Mutants of a minibinder against a bacterial DUF86 domain-containing protein

The starting design is a 63-residue minibinder that lays two helices across a mostly helical surface of its target, a bacterial DUF86 domain-containing protein. All structures here are modeled, and every effect on binding is a prediction drawn from them, not a measurement.

Target sequence: MPIEPDDVVLNKAAIIERSLRRVREEYAADPELRNFTHIDAMTLNIERACQAAIDLALHVVSVRHLGMPQSSGDAFKLLNRAGLLSVKISAAMSSMTGFRNIAVHEYQDLSLEVLHSIAEAGWLDLVAFCREMGVEIRI

Starting binder sequence: MTPRERAREAYLAIFEVLAARLQELRRKSFSGEATDDEEREFAILKPIVNEMIGIFFYTFAND

Modelled complex:
Amino acid sequence: MPIEPDDVVLNKAAIIERSLRRVREEYAADPELRNFTHIDAMTLNIERACQAAIDLALHVVSVRHLGMPQSSGDAFKLLNRAGLLSVKISAAMSSMTGFRNIAVHEYQDLSLEVLHSIAEAGWLDLVAFCREMGVEIRI
Amino acid sequence: MTPRERAREAYLAIFEVLAARLQELRRKSFSGEATDDEEREFAILKPIVNEMIGIFFYTFAND
């Protein structure tokens, strides 16, 4: 059920859009992930996109009175239970936003493979999230 | 450590081994040094590691 997005939803989607464009740009410049400047820029922008998606979800949960989320990932589950977000995108968003909570710096090769995974395919789940929330973004 | 913390640590340790091999294969593939067998290994291992990433975050990252 497409919802006419309010200004907060539009603002958060715009942050996601700019952040994902930067991720794509930085990955294209360093597809082997060998340059810490490009890696740090990718990481920062992935985190910005994920935080903006969380903020967007929490805003919709709040304005539509969908419950009290116990965690950031819980917001996406509440949207799914309300019929506003597909089960597939709810699960993908919960998984991806968990990236922020992992001390991945202990495992350098794992951290790089996570970045490859997001830059190659995972970013599409954020685009789909925006679309399901009523906003088309262009990467 | 709690049982959950032990499971997480064990999963990450296995994950690091596979990620290290995948990184090596990526380097060889980008440089043109990968053998045909190594290119095949890369194509097999990459989706496995991608699935393990998803499972890990779904299981442990949203506590």

The binder's first helix runs past target Y107, D109, L110, E113 and H116 to the target loop at P31 and E32. Its second helix covers target S95, G98, F99, I102 and V114. Each mutant is made from the running best, initially the starting design, and compared with it. Mutated positions always belong to the binder.

Combining L to F at position 12 with K to Y at position 46 seems to hurt predicted binding severely. Beforehand, L12 in the first helix rests against target Y107, and K46 in the second forms a salt bridge with target E120. The mutant cannot be placed reliably on the target, and neither mutation can be blamed alone.

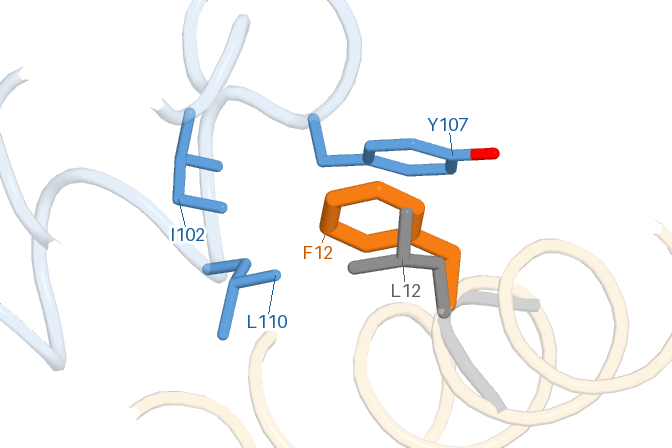
L to F at position 12, overlaid on the earlier pose, with the old side chain gray, the new one orange, and target I102, Y107 and L110 blue. In every panel, a dashed line is a polar contact in that particular model; the discussion ignores those that don't recur across predictions.

The mutant with F to R at position 30 and V to Y at position 49 is expected to bind far less tightly than the running best. Binder F30 originally touches target P31 and E32, while binder V49 touches target E113. No dependable binding mode emerges, leaving the effects of added charge and added bulk unresolved.

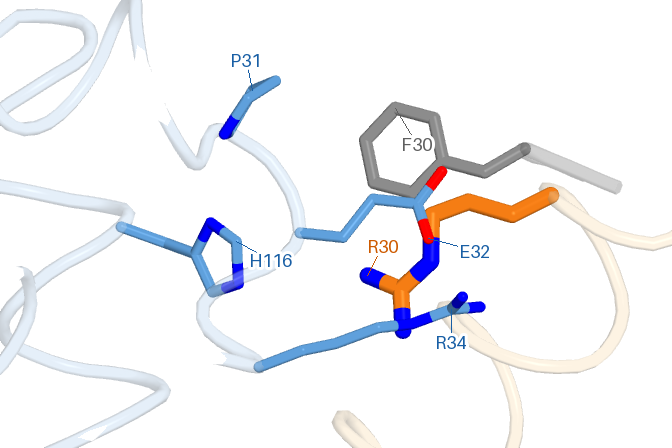
F to R at position 30, with target P31, E32, R34 and H116.

Set against the running best, R to Q at position 26 gives far inferior predicted binding. From the first helix, R26 forms salt bridges with target E113 and E120 and a hydrogen bond to target H116. The mutant has no convincing placement, plausibly because glutamine is shorter and offers the glutamates no countercharge.

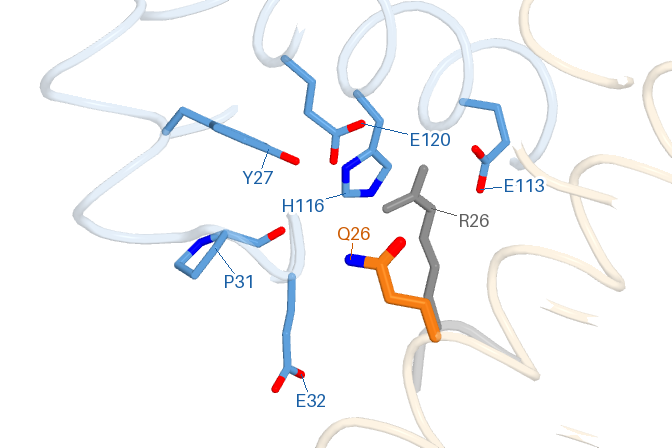
R to Q at position 26, overlaid on the earlier pose, with target E113, H116 and E120.

If A to G at position 61 is tested, it is predicted to come out ahead of the running best. At the end of the second helix, glycine gives up alanine's contact with target G98 but keeps the backbone hydrogen bond to target N101. Binder Y58 now meets target S94, and binder R27 no longer lies near the like-charged target R34. Removing the methyl group may let the binder settle differently. The mutation is carried forward.

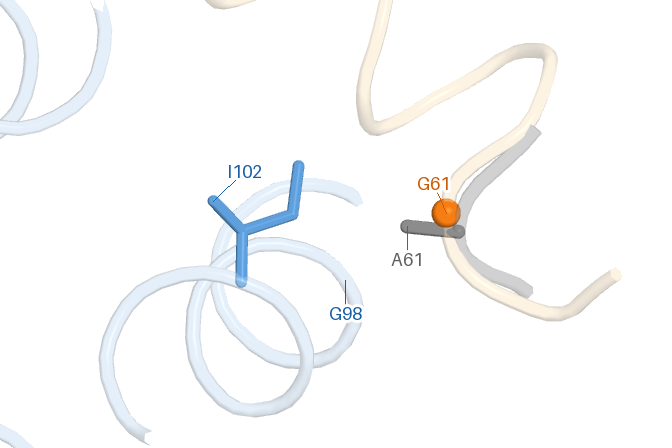
A to G at position 61, with target G98 and I102.

For N to Y at position 50, the computed verdict is an improved binder. In the second helix, asparagine hydrogen bonds to target S117, whereas tyrosine lies against that serine and hydrogen bonds to target E120. Its longer reach apparently outweighs losses elsewhere, including the hydrogen bond from binder R26 to target H116. Y50 joins G61 in the running best.

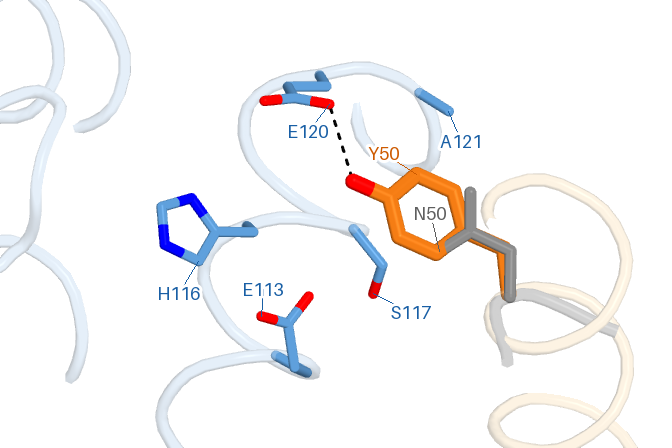
N to Y at position 50, with target H116, S117 and E120.

In the models, R to Y at position 26 seems to hurt binding badly. Arginine pairs with target E113 and E120 and leans on target H116, while the mutant finds no trustworthy pose. A neutral ring probably cannot replace those salt bridges.

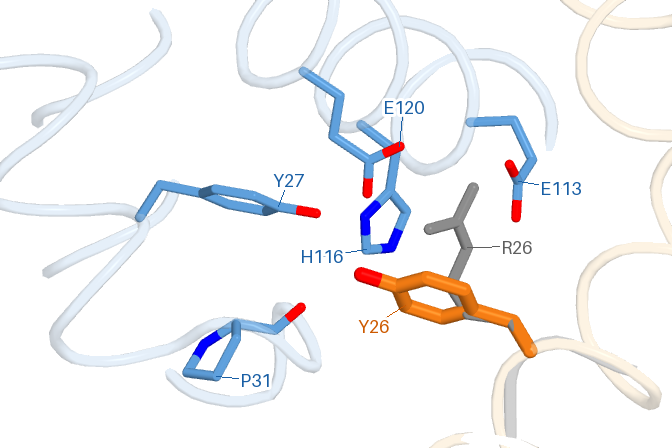
R to Y at position 26, overlaid on the earlier pose, with target E113, H116 and E120.

The F to A mutant at position 57 is predicted to bind less tightly than the running best. This second-helix phenylalanine covers target S95, G98, F99, I102 and V114, and alanine no longer reaches the last two. Lost hydrophobic packing likely outweighs gains elsewhere, such as a hydrogen bond from binder N62 to target T97.

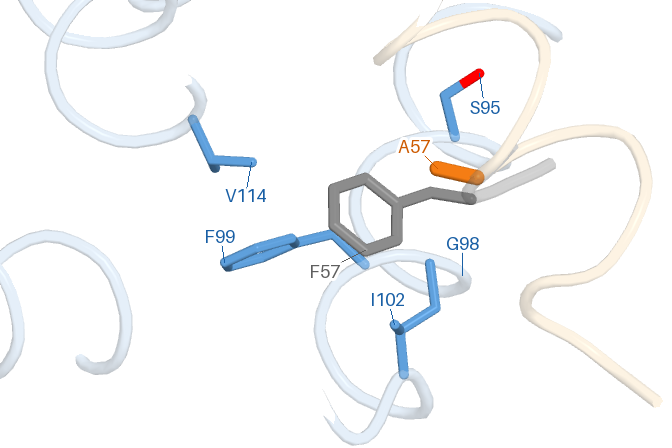
F to A at position 57, with target S95, G98, F99, I102 and V114.

Compared with the running best, L to Q at position 22 together with F to R at position 56 has far inferior computed binding. Binder L22 originally lies against target E113, and binder F56 against target I102. The mutant's placement is uncertain. Both mutations make a nonpolar contact residue polar, and either or both could be responsible.

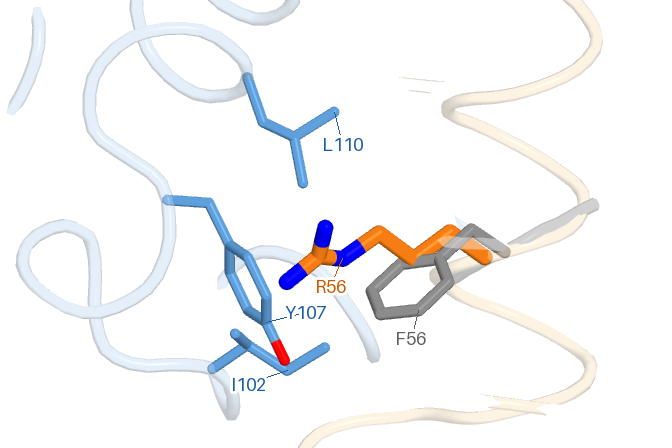
F to R at position 56, overlaid on the earlier pose, with target I102, Y107 and L110.

A test of K to E at position 46 is expected to put it far behind the running best. Lysine forms a salt bridge with target E120, and the mutant yields no reliable complex. Reversing the charge presumably turns attraction into repulsion.

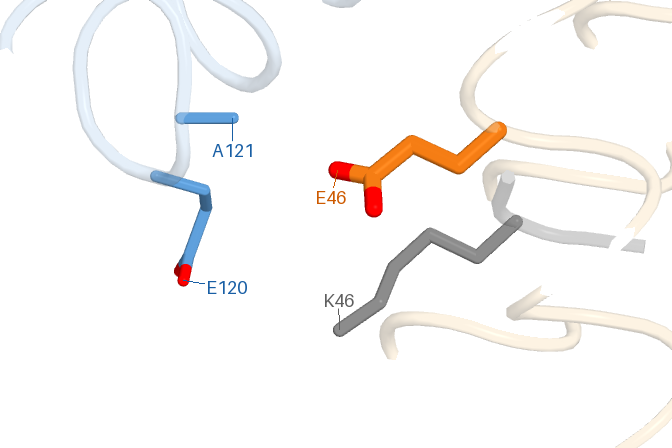
K to E at position 46, with target E120 and A121.

Pairing Y to N at position 50 with F to Y at position 56 gives a predicted verdict of impaired binding. N50 recovers its hydrogen bond to target S117 but loses tyrosine's bond to target E120. Y56 makes no persistent contact, where phenylalanine touches target I102. Undoing the earlier gain at position 50 probably contributes, so the cost of Y56 itself is unclear.

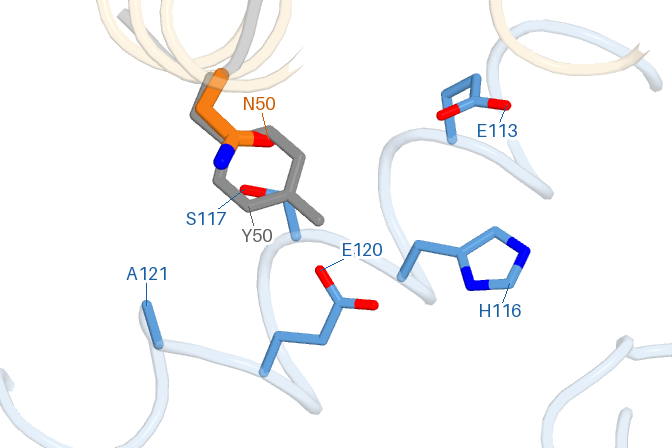
Y to N at position 50, with target H116, S117 and E120.

I to Y at position 53 seems to do great harm to modeled binding. Midway along the second helix, isoleucine sits against target E113 and V114. Tyrosine keeps both and adds target S117, so the contacts do not explain the result. The larger, more polar side chain may fit poorly here.

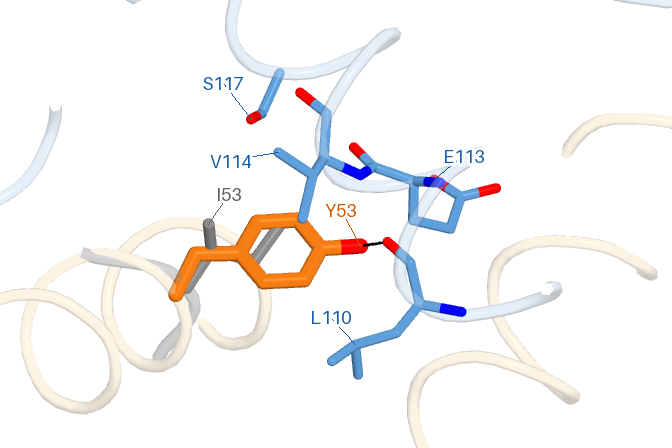
I to Y at position 53, with target L110, E113, V114 and S117.

With R to K at position 26, the binder is expected to hold the target far less tightly than the running best. Arginine bridges target E113 and E120, but the lysine mutant cannot be positioned with confidence. Charge alone appears insufficient, suggesting a need for arginine's reach and its broad, hydrogen-bonding guanidinium group.

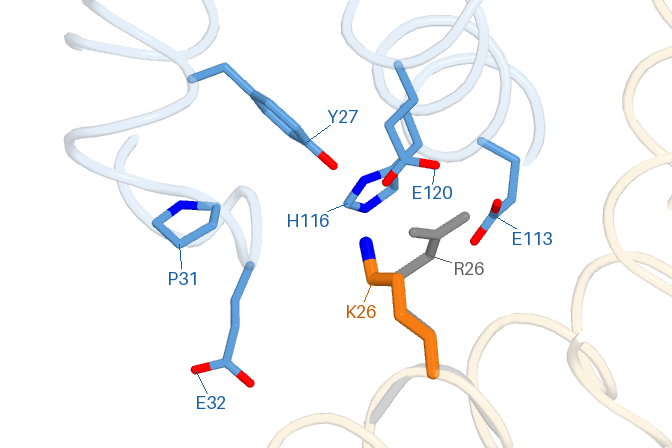
R to K at position 26, overlaid on the earlier pose, with target E113, H116 and E120.

Set against the running best, F to L at position 15 with E to Q at position 16 shows far superior predicted binding. In the first helix, L15 keeps phenylalanine's contact with target L110, and Q16 rests on target Y107, whereas E16 has no lasting contact in the running best. Binder A19 gains contact with target D109, L110 and E113. Less bulk and less negative charge may let the helix sit closer to this acidic stretch, though neither mutation is assessed alone. Both are carried forward.

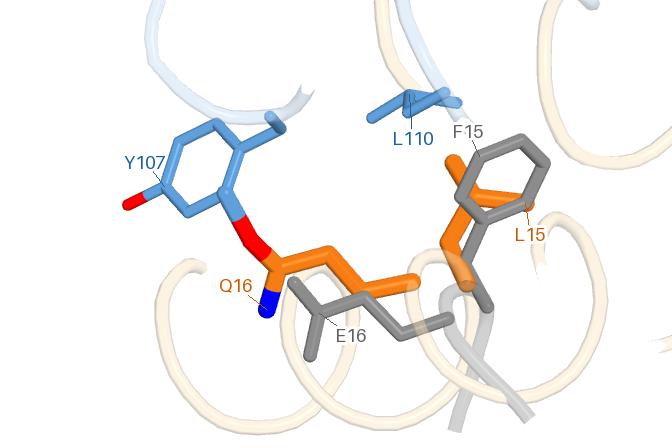
F to L at position 15 and E to Q at position 16, with target Y107 and L110.

If G to M at position 54 is tested, it is predicted to come out about level with the running best. Methionine preserves the backbone hydrogen bond from the second helix to target S95 and adds packing against target A92 and S95. There seems to be room for a side chain but little reward, and G54 stays.

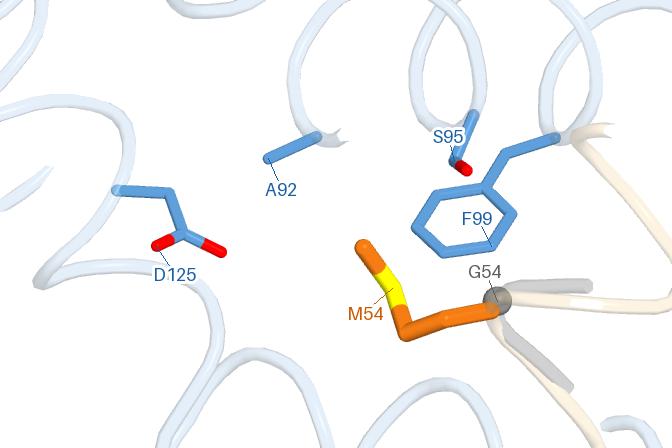
G to M at position 54, with target A92, S95, F99 and D125.

The computed verdict on L to H at position 22 is a greatly impaired binder. Histidine keeps leucine's contact with target E113 and adds a hydrogen bond to it. However, binder Q23 loses its own hydrogen bond to that glutamate, and binder A19 parts from target D109. The rigid ring may disturb its neighbors in the first helix.

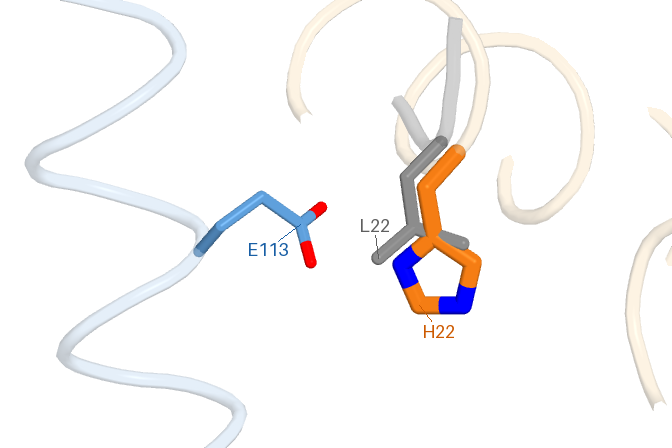
L to H at position 22, with target E113.

F to I at position 57 seems to hurt predicted binding. Isoleucine retains contact with target S95, G98, F99 and I102 but misses target V104 and V114, which phenylalanine reaches in the running best. As with alanine, a smaller nonpolar side chain appears to leave this patch underfilled.

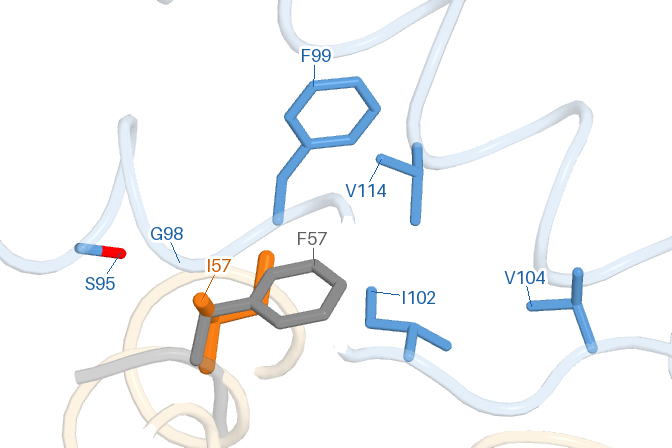
F to I at position 57, with target F99, I102, V104 and V114.

The R to Y mutant at position 26, now made alongside binder L15 and Q16, is predicted to bind far less tightly than the running best. Arginine's salt bridges to target E113 and E120 are again removed, and again no credible pose results. The gains elsewhere on the first helix apparently cannot compensate.

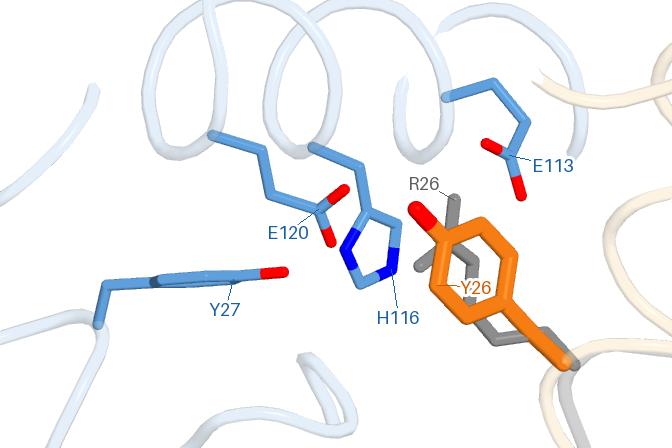
R to Y at position 26, overlaid on the earlier pose, with target Y27, E113, H116 and E120.

Compared with the running best, L to N at position 22 has essentially indistinguishable computed binding. Asparagine touches target E113, as leucine does, and also hydrogen bonds to it, while binder V49 gains contact with the same residue. The neighboring contacts lost with histidine survive, perhaps because asparagine is smaller. L22 is retained.

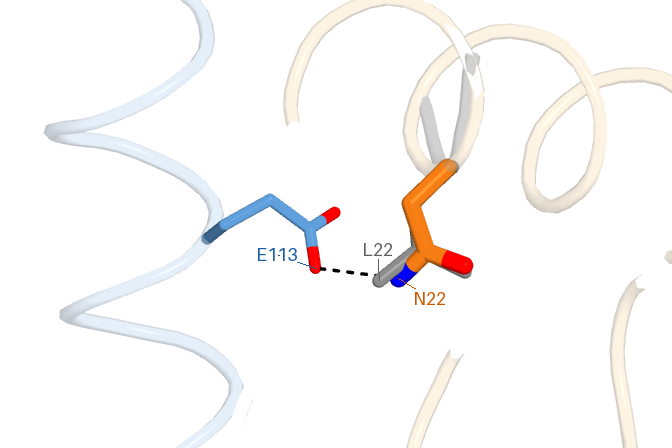
L to N at position 22, with target E113.

The best design overall carries F to L at position 15, E to Q at position 16, N to Y at position 50 and A to G at position 61. Its predicted binding is far better than that of the starting design, and its interface is modeled with confidence.

Final binder sequence: MTPRERAREAYLAILQVLAARLQELRRKSFSGEATDDEEREFAILKPIVYEMIGIFFYTFGND

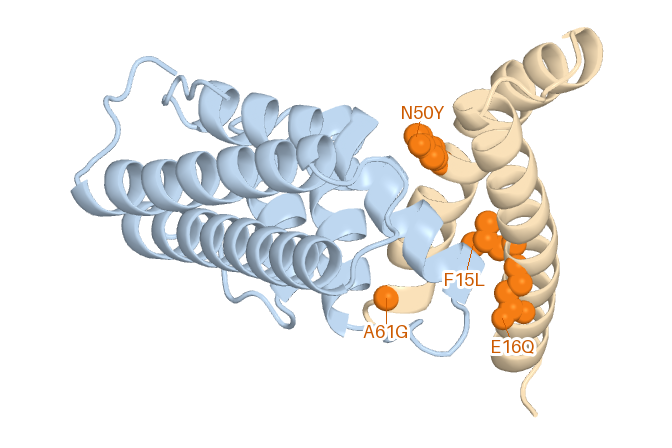
The whole final complex, with the target pale blue, the binder pale orange and the side chains that differ from the start as orange spheres.

The predictions favor a binder that meets target E113 and E120 with positive charge. Position 26 calls for arginine, since glutamine, tyrosine and even lysine fare far worse. Lysine is strongly preferred to glutamate at position 46, and tyrosine at position 50 supplies a further hydrogen bond to target E120. The nonpolar patch around target F99, I102 and V114 favors phenylalanine at binder position 57 over smaller residues, with isoleucine preferred to tyrosine at position 53.

Elsewhere, the models favor glycine at position 61 and the pair L15 and Q16 opposite target L110 and Y107. Position 54 accepts glycine or methionine, and position 22 accepts leucine or asparagine but disfavors histidine. Binder L12, F30, V49 and F56 are changed only in pairs of mutations, so their individual needs remain open. The changes to avoid are those that remove the salt bridges, shrink position 57 or put a ring at position 22 or 53, even when that ring adds contacts of its own.